Researcher: A lone phenylalanine stands out in the largely helical site on our target, a Rap1a immunity protein domain-containing protein from Enterobacterales.

The target sequence is: MKKFDVLIIAFGFISHFAYSNDLSASDEAAVEVGQFLSMPGVAVELGAVPGHEGAIAPLMLGAARKFNDQAKAHGVNCEQAGQTYGSLMSKMNDENPTPHGGILVRLLSAYQLADCKERI

The starting minibinder, 73 residues long, is: PESWEEVVENNERALRILFAIIKVYGRLVRRGVSQEFLQRFLRWIAEVKQLDDIDEEAADRRLREFEEAARRQ

Folding the sequences together gives this model.
Amino acid sequence: MKKFDVLIIAFGFISHFAYSNDLSASDEAAVEVGQFLSMPGVAVELGAVPGHEGAIAPLMLGAARKFNDQAKAHGVNCEQAGQTYGSLMSKMNDENPTPHGGILVRLLSAYQLADCKERI
Amino acid sequence: PESWEEVVENNERALRILFAIIKVYGRLVRRGVSQEFLQRFLRWIAEVKQLDDIDEEAADRRLREFEEAARRQ
Repeated sequence: MKKFDVLIIAFGFISHFAYSNDLSASDEAAVEVGQFLSMPGVAVELGAVPGHEGAIAPLMLGAARKFNDQAKAHGVNCEQAGQTYGSLMSKMNDENPTPHGGILVRLLSAYQLADCKERI
Repeated sequence: PESWEEVVENNERALRILFAIIKVYGRLVRRGVSQEFLQRFLRWIAEVKQLDDIDEEAADRRLREFEEAARRQ
């Protein structure tokens, strides 16, 4: 294996799982949620601490996936599911508003919608 | 089987609990609790993920217990 090719593959592999279009749309959205929660100002503002976001992001993403399963079981399409889930998340943010809460809601909504479209 | 209205209500409660967990987790880390304490908290979070229907008051009570225990550390 060429030295240059090894560096590209190894660096790209790690970075691509964090930032790449090699992932599905829902995987890309999930990475964006995790990265957003890892930003120092965001983590502190949302009550989290940088470096510990790995426990929280899977809970948020899992909740969205479970909601999509329930929407499918009830014949609710992705547009309706997205509007409903987005309203619920916006309500949670309104109960304790922060400058970054709106962005988190948008990123989670993007994940929920992408996951729905891929798994309906 | 649940109605769609019940699904929406249950998800509202689940999201409220999730946001509360995030805030308590952050407070525990900033307080400087031990890694063992954080592992106990994370194990409880794993149990919450398995419980589709934990009520909001039970979650709040458990969260207060963790915060109180942290003050004794």

How do they meet?

Modeller: Every structure and binding effect here is computed rather than measured, and may be mistaken. That phenylalanine is the target's Phe67. The binder's first helix runs across it and along the target's Leu88, Met92 and Ile56, while the second helix passes the target's Leu59.

Researcher: The first round is L15F, in the first helix. Is it a better binder than the start?

Modeller: No, they are predicted to be on par. Leucine and phenylalanine both rest against the target's Tyr85, Leu88, Met89 and Met92. This hydrophobic patch seems to accept the ring without rewarding it, so the binder keeps Leu15.

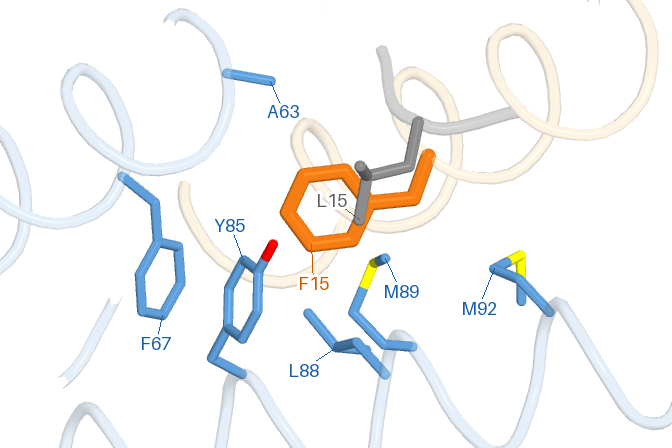
L15F, with the old side chain gray, the new one orange and target residues blue, including Tyr85, Leu88, Met89 and Met92. In every panel, a dashed line is a polar contact in that particular model; the text counts only contacts that most of the models share.

Researcher: Is F19Y, one turn along, harmful or helpful to the complex?

Modeller: Neither; the prediction is roughly neutral. Tyrosine keeps the ring's contact with the target's Met92 and also reaches its Asn96, apparently to little effect. The start remains the best design so far.

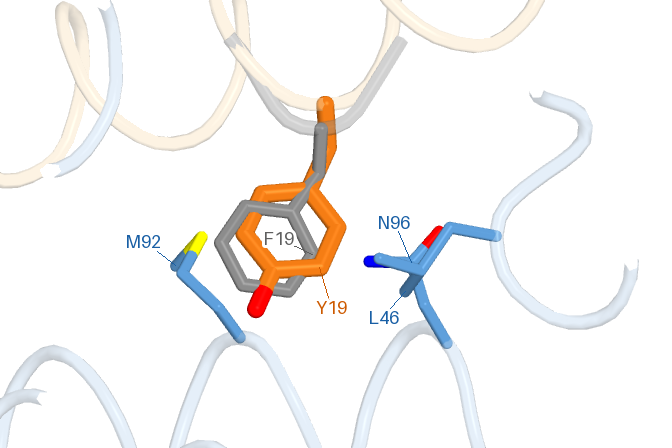
F19Y beside the target's Leu46, Met92 and Asn96.

Researcher: Judge E12F, in the same helix. Does binding drop?

Modeller: No, modelled binding holds steady. The binder's Glu12 forms a salt bridge with the target's Lys91 but sits near its like-charged Glu95. Phenylalanine lies against both, plus the target's Leu88 and Met92. Extra packing and less repulsion may just offset the lost bridge, and glutamate stays.

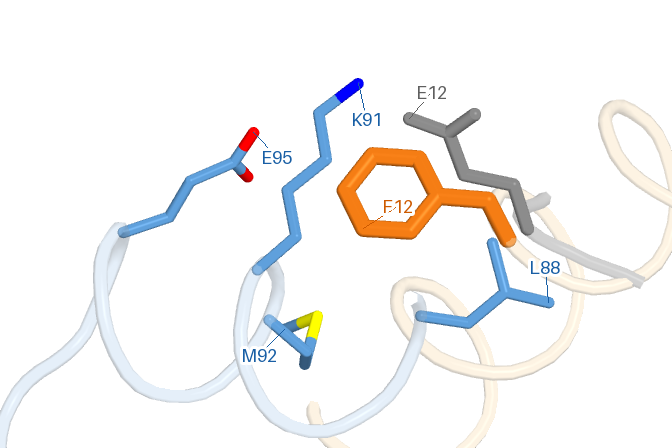
E12F with the target's Leu88, Lys91, Met92 and Glu95.

Researcher: Does E2L, in the binder's opening loop, lose affinity?

Modeller: No, it gains predicted affinity and is carried forward. A backbone hydrogen bond to the target's His74 gives way to a glancing contact, which hardly explains the gain. New hydrogen bonds elsewhere may contribute: binder Arg30 to the backbone of target Gly47, and the backbone of binder Leu51 to target Lys66.

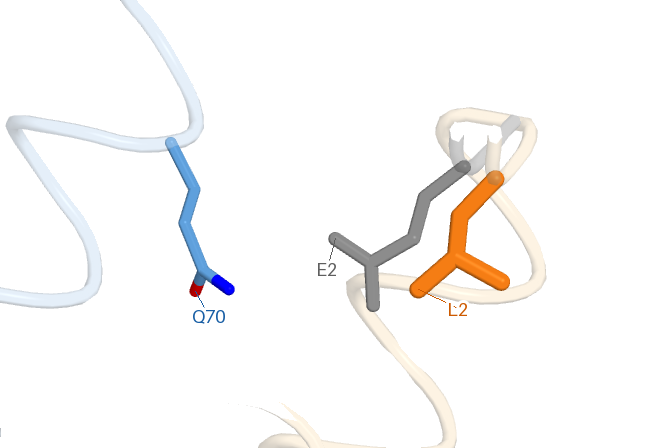
E2L shown with the target's Gln70.

Researcher: How does K23D, in the first helix, compare with the best design so far?

Modeller: It matches it closely in computed affinity. Lysine only grazes the target's Leu46, Gly47 and Asn96, and aspartate only the last. The binder shifts its pose, gaining some contacts and losing others, including those of its Tyr25 with the target's His52. Lysine is retained.

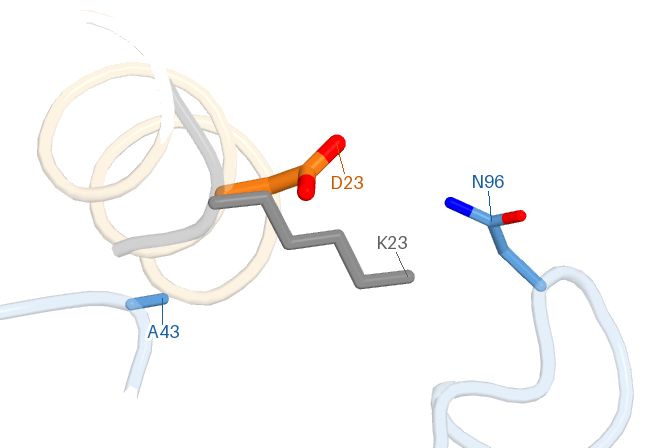
K23D, with the old binder laid onto the new pose, and the target's Ala43 and Asn96.

Researcher: Would I regret ordering F19R, binding-wise?

Modeller: No, it is expected to improve binding. The binder's Phe19 now leans on the target's Leu46, Met89 and Met92. Arginine trades that for a hydrogen bond to the Met92 backbone and a salt bridge with the target's Glu95. Its reach and charge may supply what neither aromatic ring could. The best design so far becomes E2L/F19R.

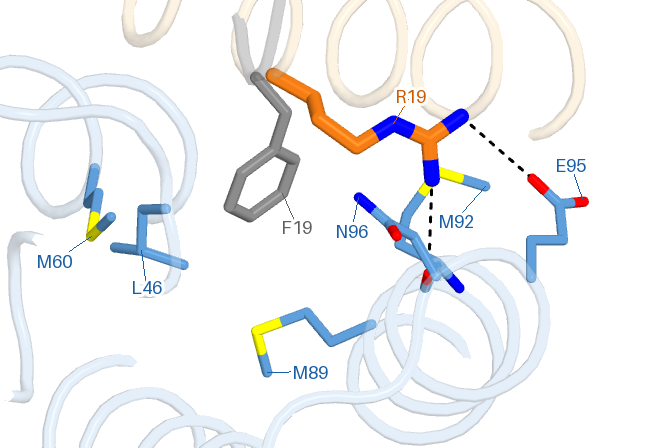
F19R among the target's Leu46, Met89, Met92 and Glu95.

Researcher: Does Q35E, in the second helix, make a better binder?

Modeller: No, the two come out level in the predictions. Neither glutamine nor glutamate has a lasting contact with the target, which probably explains why the added charge matters little. It is not adopted.

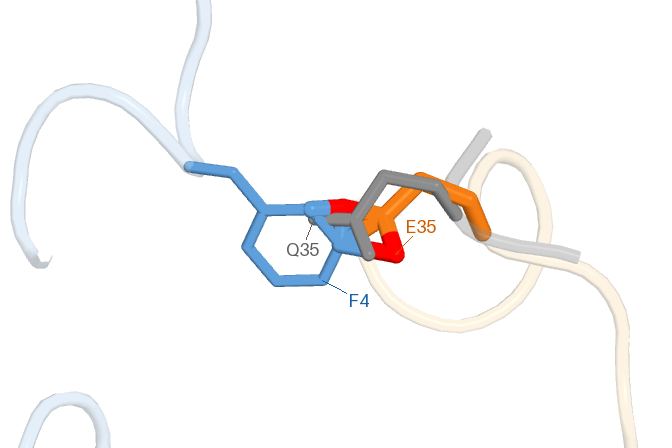
Q35E shown with the target's Phe4.

Researcher: Does N11Y, in the first helix, help or harm?

Modeller: It harms predicted binding. The binder's Asn11 sits against the target's Phe67 and hydrogen-bonds to its Gln70. Tyrosine bonds instead to the backbone of target Ala63 and reaches target Tyr85 and Leu88, which the binder's Leu15 loses. The ring seems to crowd its neighbour, so asparagine stays.

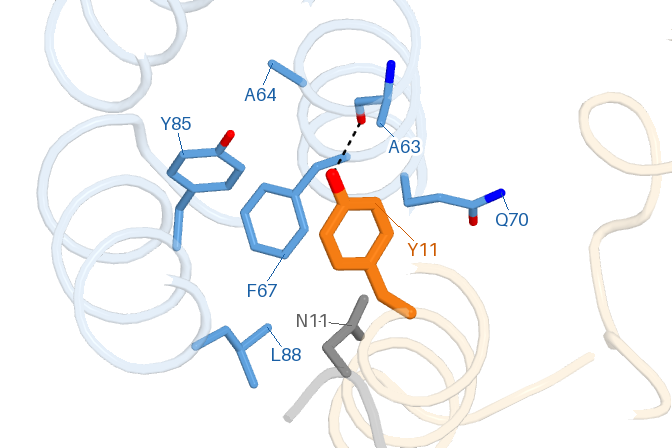
N11Y with the target's Ala63, Phe67, Gln70, Tyr85 and Leu88.

Researcher: K23D comes up again, now on E2L/F19R. Does binding drop?

Modeller: Yes, it drops in the model, and the substitution is set aside. Both side chains merely brush the target, but the binder's Arg19 loses its bonds to the target's Met92 and Glu95. An aspartate one turn away may divert that arginine, which was absent when the same substitution was neutral.

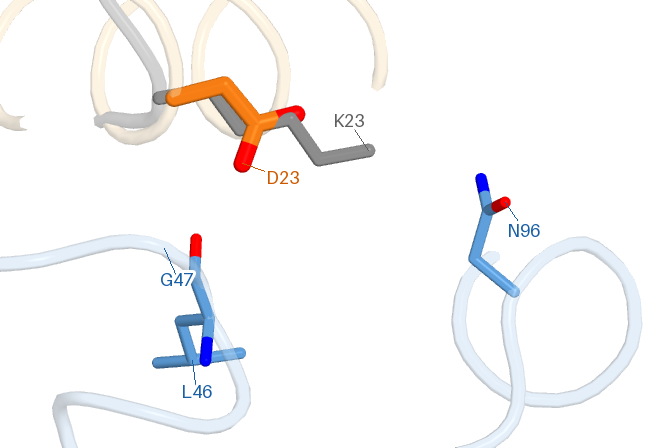
K23D near the target's Leu46, Gly47 and Asn96.

Researcher: Does S3M, in the opening loop, cost any affinity?

Modeller: No, predicted affinity is preserved. Serine and methionine each just skim the target's His74, so the longer side chain appears to find nothing more to hold. Serine remains.

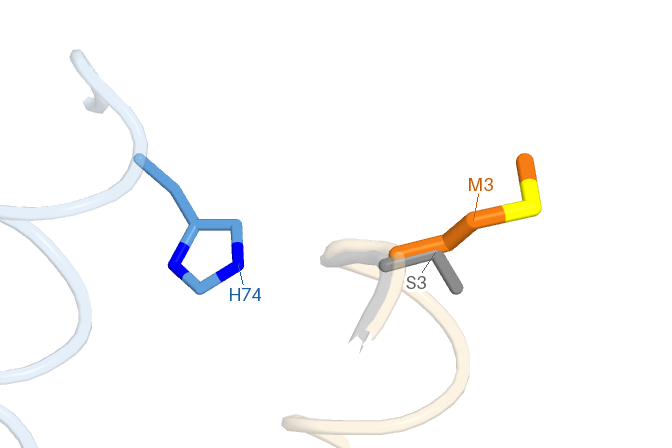
S3M beside the target's His74.

Researcher: How does K49L, in the second helix, measure up to the best design so far?

Modeller: It is predicted to outperform it. The backbone hydrogen bond to the target's Lys66 persists, and the binder's Gln50 adds its own. Removing a positive charge near that target lysine plausibly eases the approach. We continue with E2L/F19R/K49L.

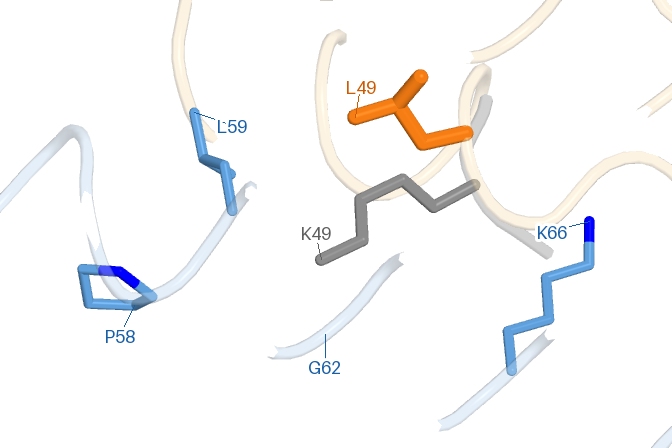
K49L with the target's Pro58, Leu59, Gly62 and Lys66.

Researcher: And L49R at that same position, would I regret ordering it?

Modeller: Probably; modelled binding gets worse. Arginine keeps the backbone bond and touches the target's Leu59, but the binder's Gln50 loses its bond to the target's Lys66. With lysine and arginine both behind leucine, positive charge looks unwelcome here. Leucine stays.

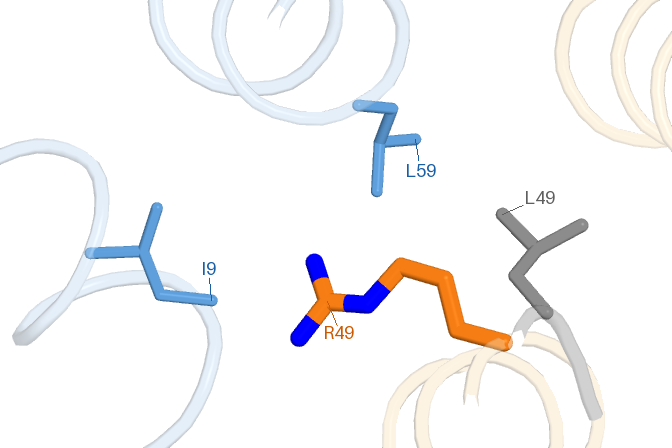
L49R shown with the target's Ile9 and Leu59.

Researcher: Is the W4E version, altered at the start of the first helix, a better binder?

Modeller: No, it is predicted to be far poorer. The binder's Trp4 nestles among the target's Phe67, Gln70, Ala71, His74 and Val76. With glutamate the binder cannot be placed reliably, so there are no new contacts to describe. A small charged group presumably cannot replace a broad ring on this mostly nonpolar surface, and tryptophan is kept.

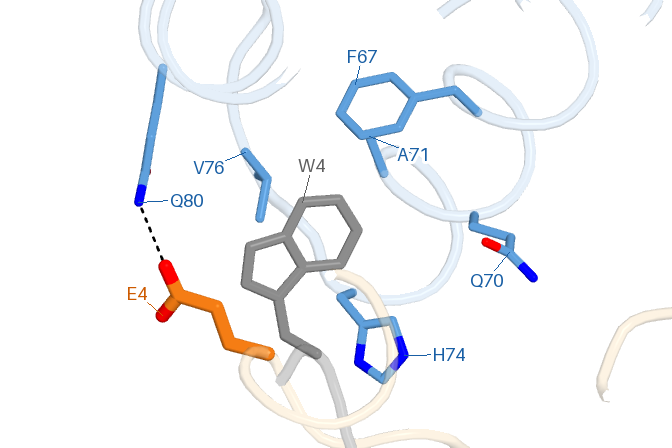
W4E with the target's Phe67, Gln70, Ala71, His74 and Val76.

Researcher: Is V7Y, a turn further on, helpful or harmful?

Modeller: Very harmful, by prediction. The binder's Val7 rests on the target's Gln70. Tyrosine spreads onto the target's Phe67 and Lys66, bonding to the latter's backbone, but the binder's Asn11 loses its hydrogen bond and its Arg19 loses the salt bridge. The bulk may unseat the helix, so valine remains.

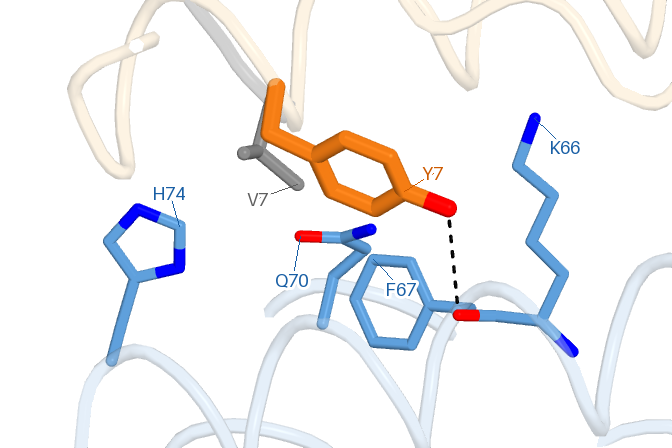
V7Y against the target's Lys66, Phe67, Gln70 and His74.

Researcher: Take W4L. Does binding fall?

Modeller: Yes, computed binding falls steeply. Of tryptophan's partners, leucine retains only the target's His74 and Val76, and the binder's Val8 comes away from the target's Thr84 and Leu88. Being hydrophobic seems insufficient without the ring's breadth. Tryptophan stays.

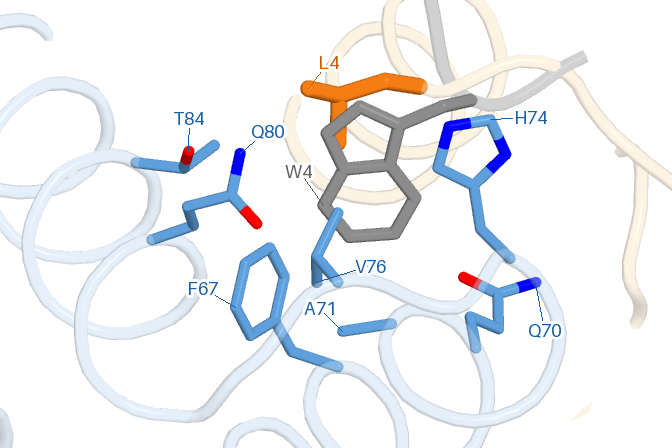
W4L among the target's Phe67, Ala71, His74, Val76 and Thr84.

Researcher: Does Y25D, late in the first helix, lose affinity?

Modeller: No, affinity is expected to hold. Aspartate gives up tyrosine's packing against the target's His52 and Ala55 but still hydrogen-bonds to that histidine, suggesting the ring is dispensable. With no gain, the design keeps tyrosine.

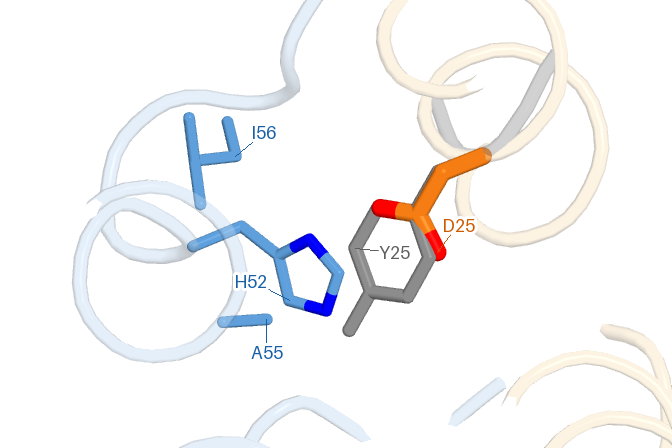
Y25D beside the target's His52, Ala55 and Ile56.

Researcher: How does R30Y, further along that helix, compare with the best design so far?

Modeller: They are closely matched in predicted affinity. Arginine touches the target's Val49, whereas tyrosine finds no consistent partner, so that contact seems to be worth little. The substitution is not carried forward.

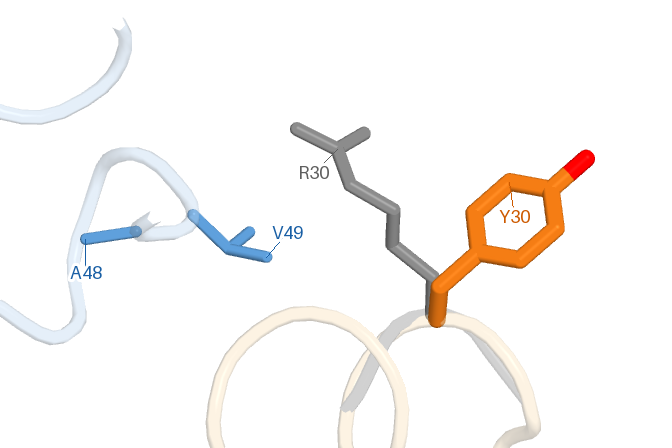
R30Y near the target's Ala48 and Val49.

Researcher: Is I45A, in the second helix, an order I'd regret?

Modeller: No, it improves predicted binding and is kept. Isoleucine presses on the target's Leu59, which alanine scarcely reaches. Although some contacts elsewhere lapse, binder Leu42 now meets target Ala55, and binder Leu15 regains target Met89. A smaller side chain may let the helices settle more snugly.

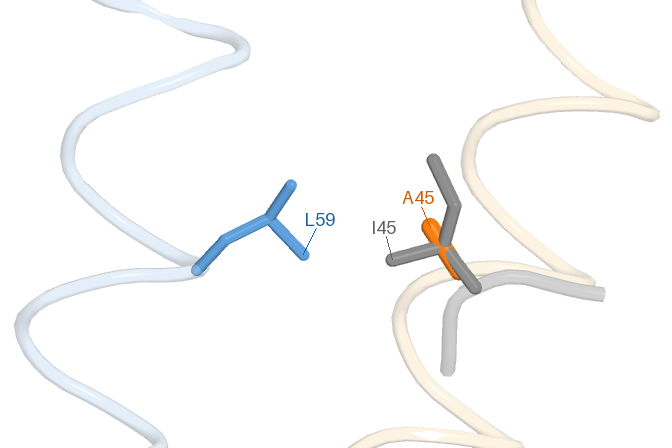
I45A beside the target's Leu59.

Researcher: Which design is best overall?

Modeller: E2L/F19R/I45A/K49L, predicted to bind far better than the start.

Its sequence is: PLSWEEVVENNERALRILRAIIKVYGRLVRRGVSQEFLQRFLRWAAEVLQLDDIDEEAADRRLREFEEAARRQ

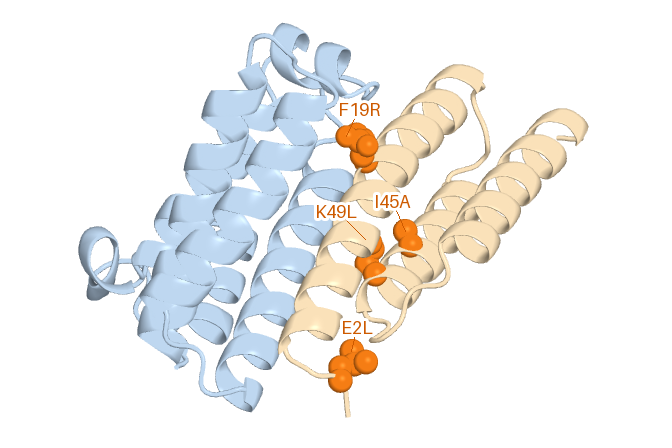
The whole final complex, with the target pale blue, the binder pale orange and side chains that differ from the start as orange spheres.

Researcher: So what does this target want from a binder?

Modeller: The predictions favor a first helix anchored by a broad aromatic, the binder's Trp4, against the target's Phe67, Ala71, His74 and Val76. They favor compact residues beside it, binder Val7 and Asn11, the latter bonding to target Gln70. Binder Leu15 covers the hydrophobic patch around target Leu88, and binder Leu18 and Ile22, never varied, extend the nonpolar face. Arginine is preferred at binder position 19, bonding to the backbone of target Met92, though its salt bridge is absent from the final model.

On the second helix, they favor a small side chain at 45 and an uncharged leucine at 49, with the nearby backbone bonding to the target's Lys66. Binder positions 3, 12, 15, 25, 30 and 35 each tolerate the one substitution tried. The things to avoid in the binder, by these predictions, are shrinking Trp4, tyrosine's bulk at 7 or 11, positive charge at 49, and aspartate at 23 when arginine occupies 19.